The target was a DUF4968 domain-containing protein from Pontibacter.

Target sequence: MNRNTYFRSLFLTISALGMACTLQAQVRQDIDVQEWPAGTVTLTTGEVLEGVITYYRAQDIVTVLPENGRLHSLSPVNVEQFEVKNDFDTRRHLFKTIYWNQGKDYTDFKKPTFFELLTDGNVTLLMRESYYKRTIDTYLTEYKEGTVYDPMGYPIDAVFADQIKPQFFVMQPDGKIILLQHARRDFLNYCGKKASQVKSFARKQKLSFDAPMDFKAIVTYYNTLL

Starting minibinder: GVVIRFKSEELSDAFYEWYNKYFPDDYYHTYDEEIDGVIYVTIKFVGDPPSVEVQLRRLERFAKEQGLTVEELGFTISDED

Here is the predicted structure of the unmutated complex.
Amino acid sequence: MNRNTYFRSLFLTISALGMACTLQAQVRQDIDVQEWPAGTVTLTTGEVLEGVITYYRAQDIVTVLPENGRLHSLSPVNVEQFEVKNDFDTRRHLFKTIYWNQGKDYTDFKKPTFFELLTDGNVTLLMRESYYKRTIDTYLTEYKEGTVYDPMGYPIDAVFADQIKPQFFVMQPDGKIILLQHARRDFLNYCGKKASQVKSFARKQKLSFDAPMDFKAIVTYYNTLL
Amino acid sequence: GVVIRFKSEELSDAFYEWYNKYFPDDYYHTYDEEIDGVIYVTIKFVGDPPSVEVQLRRLERFAKEQGLTVEELGFTISDED
Repeated sequence: MNRNTYFRSLFLTISALGMACTLQAQVRQDIDVQEWPAGTVTLTTGEVLEGVITYYRAQDIVTVLPENGRLHSLSPVNVEQFEVKNDFDTRRHLFKTIYWNQGKDYTDFKKPTFFELLTDGNVTLLMRESYYKRTIDTYLTEYKEGTVYDPMGYPIDAVFADQIKPQFFVMQPDGKIILLQHARRDFLNYCGKKASQVKSFARKQKLSFDAPMDFKAIVTYYNTLL
Repeated sequence: GVVIRFKSEELSDAFYEWYNKYFPDDYYHTYDEEIDGVIYVTIKFVGDPPSVEVQLRRLERFAKEQGLTVEELGFTISDED
């Protein structure tokens, strides 16, 4: 057997392992990747590109494919905003590039970042959707004899699935962005003396602090109190 | 989905923080309700959430951490479609 043949066989094995790794990454990327059949991207130059919009949430990259043009792959530094429309409703979703310290108040460094804008006004509600792993196994819906559980109630062999859920932020008039880790508590604390009025409004209107359109209504109301 | 209702805003906020520390990937909506003149902070788990039994065990552990009995948490729990 030739030594060159053995070396080439090893090379092919390494390549196959690399392809398996990219398949795992691609599965996670598919969950984090959203496509809209129509939208616009406004570049920092003022140029507007129109076409199919794909947002890669994990990479924070937007692509636009014009009907008669080439695919454009754009990072937030090159984009002022992009706007899209869902096929299933008439709502338009507006994403803007905002420079954000990524919650690191100990540094002045701010990274250009895409945020979905839910409200305007003195106080702006922003959203990013984040990738999470979640258990979907029946072990969590009912206990089964013979199953070993951890102290928190999970089976030690639990099965997980990927999901996306909203993260909410408040942007102040001075441009400071505050992550709402506990949406209801943190927003009501932010409201200060107005908190009781906001609670009463949300209760009477049956609005959730964790649903994007409901929270939009809550913050819109808060802005009328300023 | 599984719905937990707290009479105490303070205990609801503490439970929320405790819950997110250990189960950050679970998805739920938080809102206020008035039922028969009583105001609750309601936590509704969405998607394919943990069962009522699992959530009761978590509430038991949370109560112990708070130095309370489960009954003293002042919650109700149900599976609502």

Structures and outcomes alike were computed rather than measured, with each swap judged from its predicted interface.

Trial 1 made D32I in binder strand 2, where the aspartate formed a salt bridge with target R184 and lay against R203. Predicted binding was unchanged, and the start remained the incumbent. In a shifted pose, the isoleucine touched target R184, K199 and R203, so packing against their long side chains may have offset the lost charge pair.

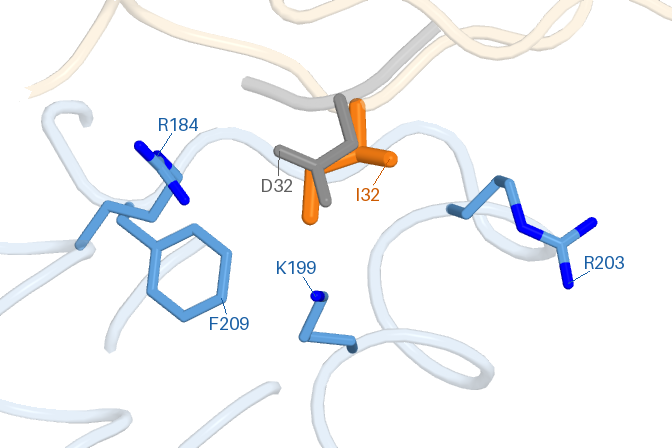
D32I is shown with the old side chain gray, the new one orange, and target R184, K199, R203 and F209 blue. Each close-up shows one of several predicted models, with close polar atoms joined by dashes; the discussion ignores those that don't recur across predictions.

Trial 2 combined D13W in helix 1 with P50H in a loop. Binder D13 paired with target R184 and touched R185, while P50 had no steady partner. The calculation disfavored the pair. The binder shifted, its W13 meeting target R185 and N189 and its H50 hydrogen-bonding to target D137. Losing the salt bridge was a plausible cost, though neither swap was tested alone.

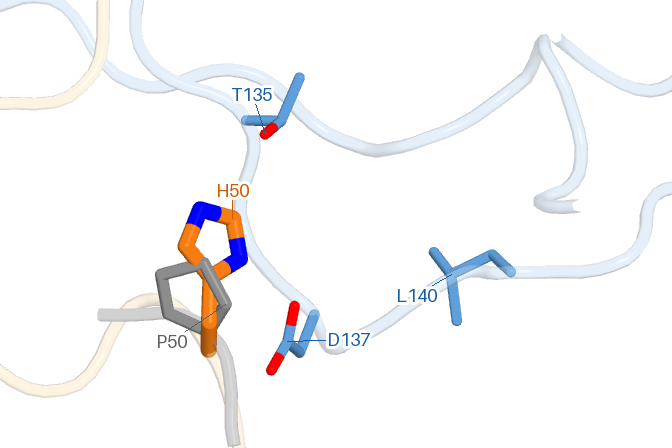
P50H is shown with target T135, D137 and L140.

Trial 3 made E9R and Y31I. Binder E9, in helix 1, formed salt bridges with target R184 and K199, and Y31, in strand 2, rested on target S208. This was a far poorer predicted binder. It could not be placed reliably, so its contacts were unknown, but an arginine facing two positive side chains would probably be repelled.

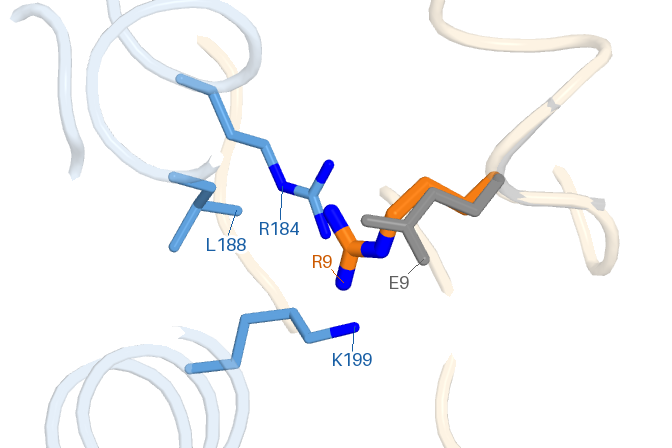
E9R is laid onto the earlier design's pose beside target R184, L188 and K199.

Trial 4, Y16F, removed the hydroxyl from a helix 1 ring lying against target H182. The swap was predicted to be neutral. The phenylalanine kept that contact despite a shift in pose, suggesting that the ring sufficed here.

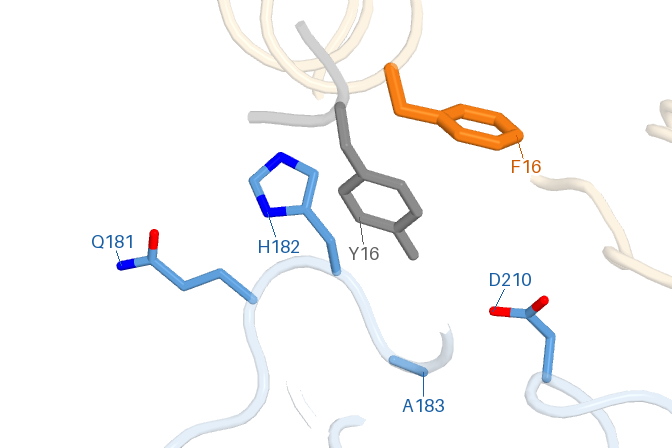
Y16F is shown with target Q181, H182, A183 and D210.

Trial 5 coupled E9F, replacing the partner of target R184 and K199, with V54N in helix 2, where the valine grazed target T141 and G153. Predicted binding was sharply reduced, and no dependable pose emerged. As in trial 3, the E9 carboxylate was gone, which made it the leading suspect, although a second swap accompanied it both times.

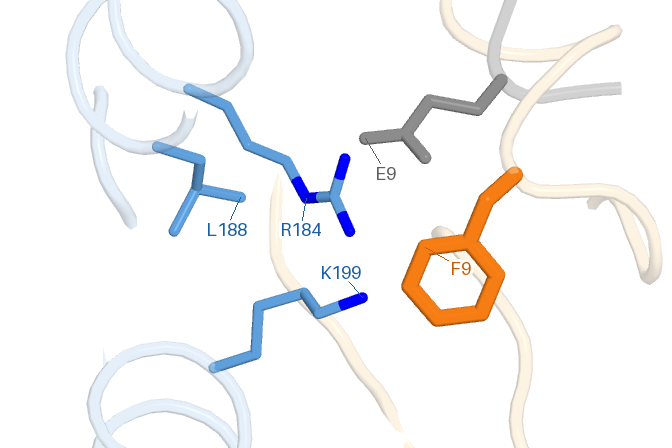
E9F is shown with target R184, L188 and K199.

Trial 6 made V54M alone, lengthening the side chain that skimmed target T141 and G153. The calculation had no real preference. The methionine reached target L140, but this hydrophobic contact apparently added little.

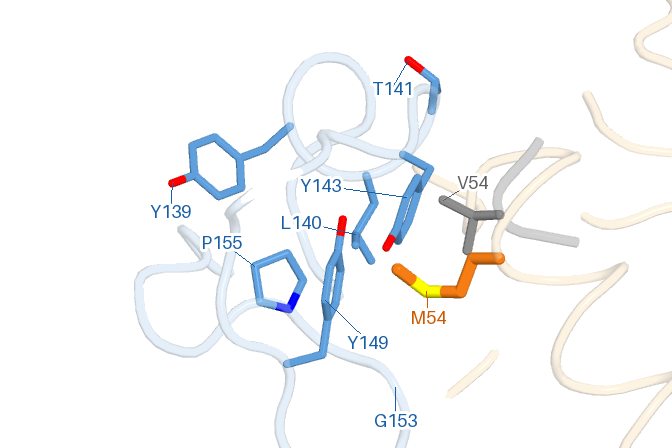
V54M is shown amid target residues including L140, T141, Y143 and G153.

Trial 7, E53K, reversed a charge in helix 2 at a position with no lasting target contact. Predicted binding stayed about the same. The pose moved, but the lysine found no partner either, which probably explained the indifference.

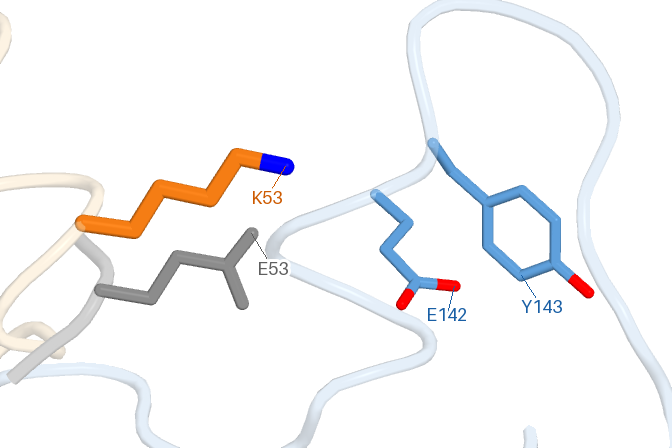
E53K is shown with target E142 and Y143.

Trial 8 combined E17D, shortening a helix 1 acid paired with target R185, and P50Y at the unengaged loop proline. The pair was favored by the calculation and became the incumbent. In a shifted pose, binder D17 kept the salt bridge, Y50 lay against target R134, and binder Y27 reached target Q163. Aromatic packing on arginine or a better-fitting short acid could have helped, but their effects were not separated.

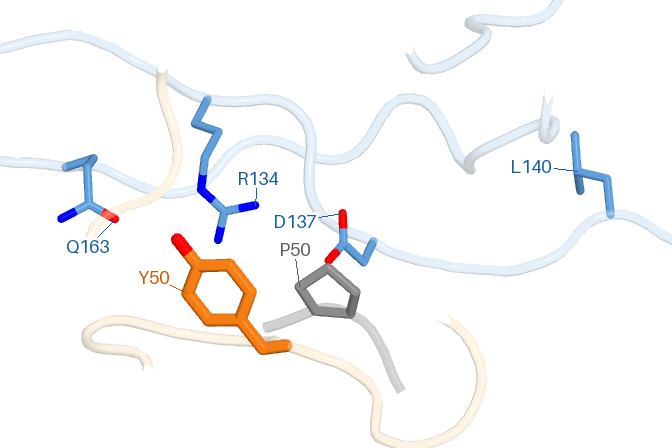
P50Y is shown with target R134, D137, L140 and Q163.

Trial 9 made Y27D in the loop before strand 2. The tyrosine nestled against target Q163, K165 and P166 and hydrogen-bonded to the backbone of D210. The swap was computed to be strongly unfavorable. The aspartate held no steady contact, the pose shifted, and binder H29 lost target D210. A short acid presumably could not fill the space spanned by the ring.

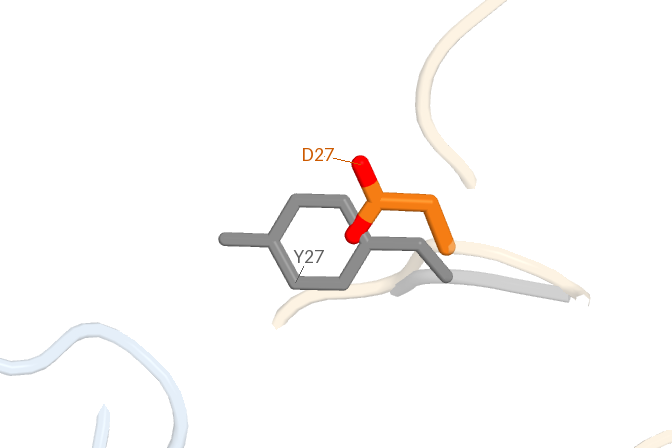
Y27D is shown with the old binder laid onto the new pose.

Trial 10 made K21R at a helix 1 position without a regular target partner. It was predicted to be neutral. The arginine also stayed unengaged, consistent with a tolerant site. Elsewhere, binder F23 gained contact with target Y154, while binder T30 lost its backbone hydrogen bond to target S208.

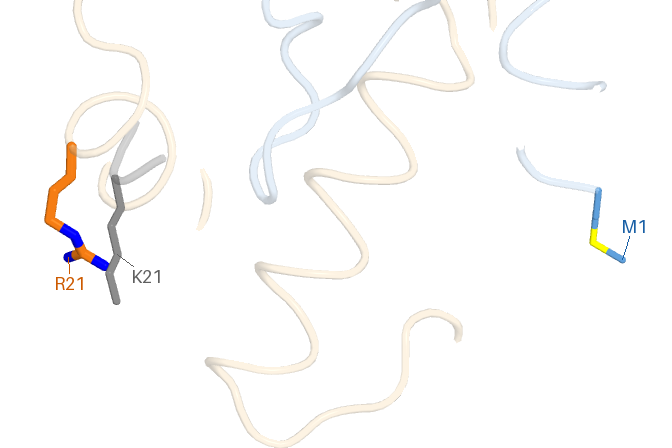
K21R is shown with target M1.

Trial 11 paired P24H with R61W. The loop proline's backbone hydrogen-bonded to target K165, while binder R61, in helix 2, had no stable contact. The result was a poorer predicted binder. The tryptophan settled on target L140, D150 and P151, but the histidine only brushed K165. The shifted pose also drew binder Y27 off target Q163 and put binder R58 near the like-charged target R134. These costs may have outweighed the new packing.

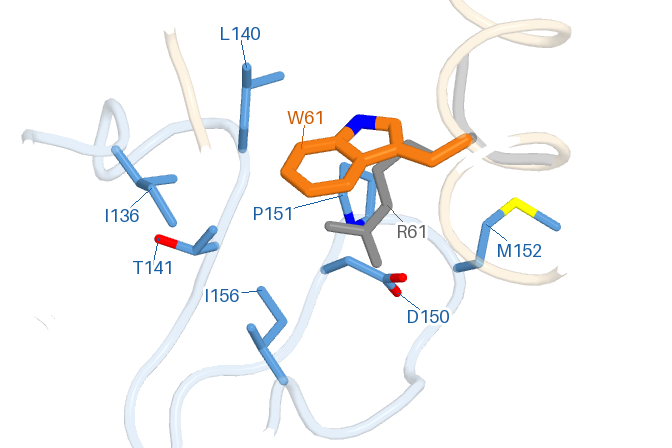
R61W is shown near target L140, D150 and P151, with the old binder laid onto the new pose.

Trial 12, E53F, put a ring in place of the unpartnered helix 2 glutamate. Predicted binding was unchanged. Like the earlier lysine, the phenylalanine made no steady contact, suggesting that this position lay outside the working interface.

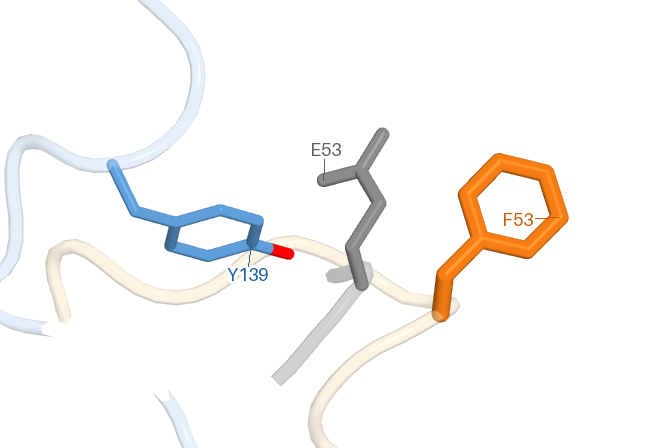
E53F is shown with target Y139.

Trial 13 made D13E and R61N. In the incumbent, D13 hydrogen-bonded to target H182, paired with R184 and touched R185, while binder R61 was free. The calculation rated the variant about equal. The glutamate kept both arginine contacts, binder D17 took up a bond to target H182, and the asparagine bonded to the backbone of target P151. Keeping the charge may have mattered more than side-chain length.

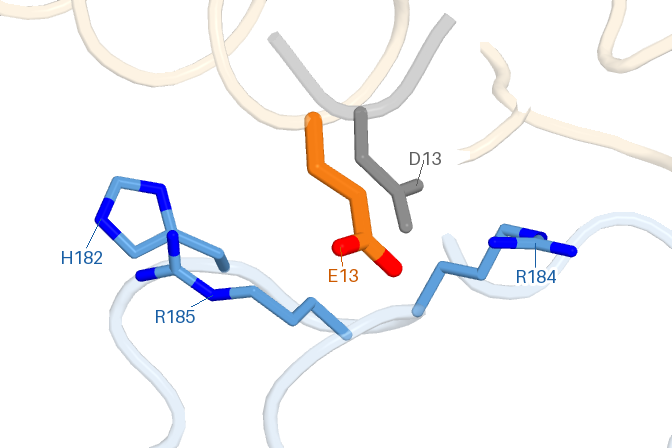
D13E is shown with target H182, R184 and R185.

Trial 14 made Y28M in strand 2, where the tyrosine had only glancing contact with target D210. The swap was predicted to be beneficial and joined E17D and P50Y in the incumbent. The methionine was just as marginal, so its own contacts did not explain the gain. The effect may have been indirect: binder Y16 gained target D210 and binder D17 engaged target H182, although binder T30 lost its contact with target R184.

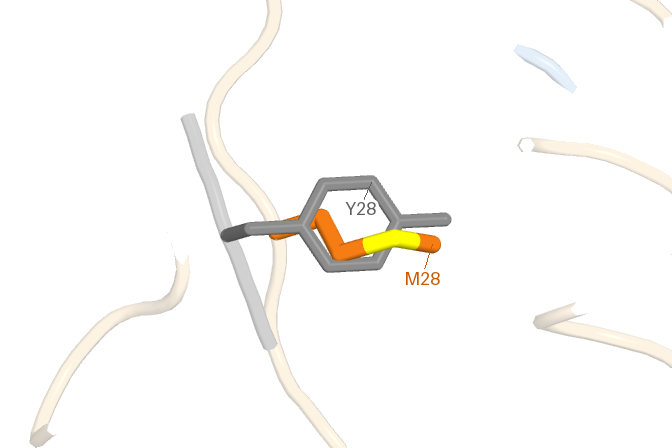
Y28M is shown with no target residue close enough to draw.

Trial 15 made I39Q and V41E in strand 3, where the old residues leaned on target R203 and R184, respectively. Together they were computed to be neutral. The glutamate formed a salt bridge with R184, but the glutamine hardly reached R203, and binder T30 lost its backbone pairing with target F209. Gains and losses may have cancelled.

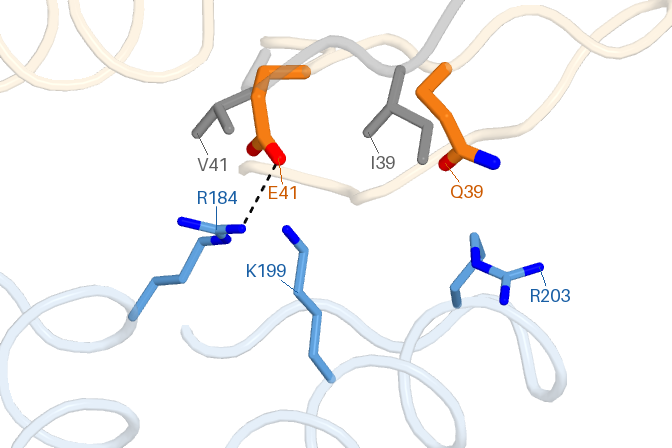
V41E and I39Q are shown with target R184, K199 and R203.

Trial 16, D25G, removed a loop side chain that rested on target Y132. This was neither a better nor a poorer predicted binder. The glycine made only faint contacts and the backbone bond from binder T30 to target F209 was lost, but binder P24 now met target Y132, perhaps compensating.

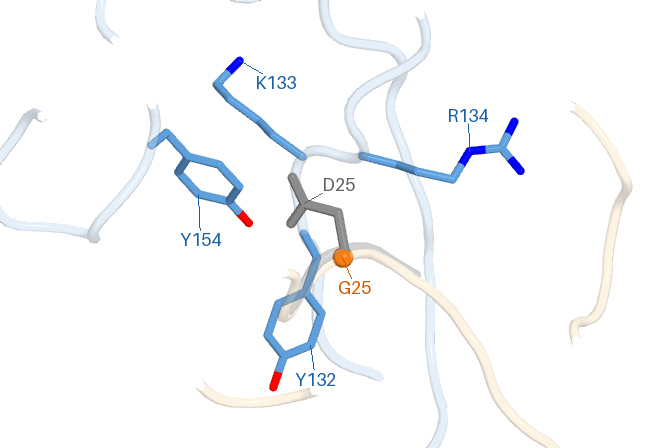
D25G is shown near target Y132, K133, R134 and Y154, with the old binder laid onto the new pose.

Trial 17 made Y31E, replacing the strand 2 ring that touched target S208. Predicted binding was again unchanged. The glutamate merely skirted target K206, L207 and S208, so the ring seemed dispensable. That pointed further toward E9R as the problem in trial 3, without clearing Y31I.

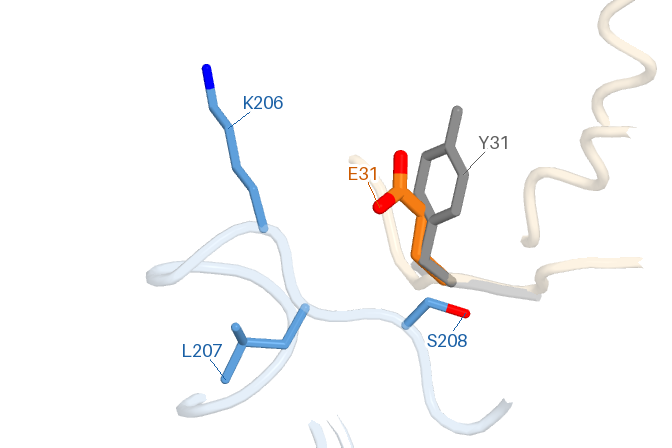
Y31E is shown with target K206, L207 and S208.

The best design overall came from trial 14 and carried E17D, Y28M and P50Y. It was a far better predicted binder than the start, with a confidently modelled interface.

Final sequence: GVVIRFKSEELSDAFYDWYNKYFPDDYMHTYDEEIDGVIYVTIKFVGDPYSVEVQLRRLERFAKEQGLTVEELGFTISDED

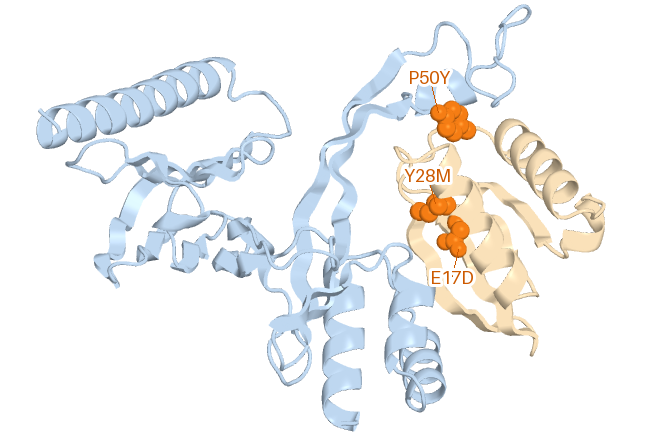
The final complex is shown with the target pale blue, the binder pale orange, and the side chains changed by E17D, Y28M and P50Y as orange spheres.

Against this target, the predictions favored acids facing the basic patch of R184, R185, K199 and R203, supplied by binder E9, D13, D17, D32 and E34. Variants lacking the acid at 9 or 13 were disfavored, though always alongside another swap, whereas position 32 tolerated isoleucine. The clearest single requirement was binder Y27, with its ring against target Q163, K165 and P166. Nearby, the backbones of binder P24 and D26 bonded to target K165, and binder T30 lay along target S208 to D210.

The calculation also preferred methionine at binder position 28 and the D17 and Y50 pair, although neither M28 nor Y50 was a steady contact in the final model. Binder positions 16, 21, 25, 31, 53 and 54 each accepted a swap without predicted gain, and extra hydrophobic contact from helix 2 brought no evident benefit. The predictions argued against putting a short acid at 27 and, less directly, against a basic or aromatic residue at 9, tryptophan at 13, or disturbing the loop's hold on target K165.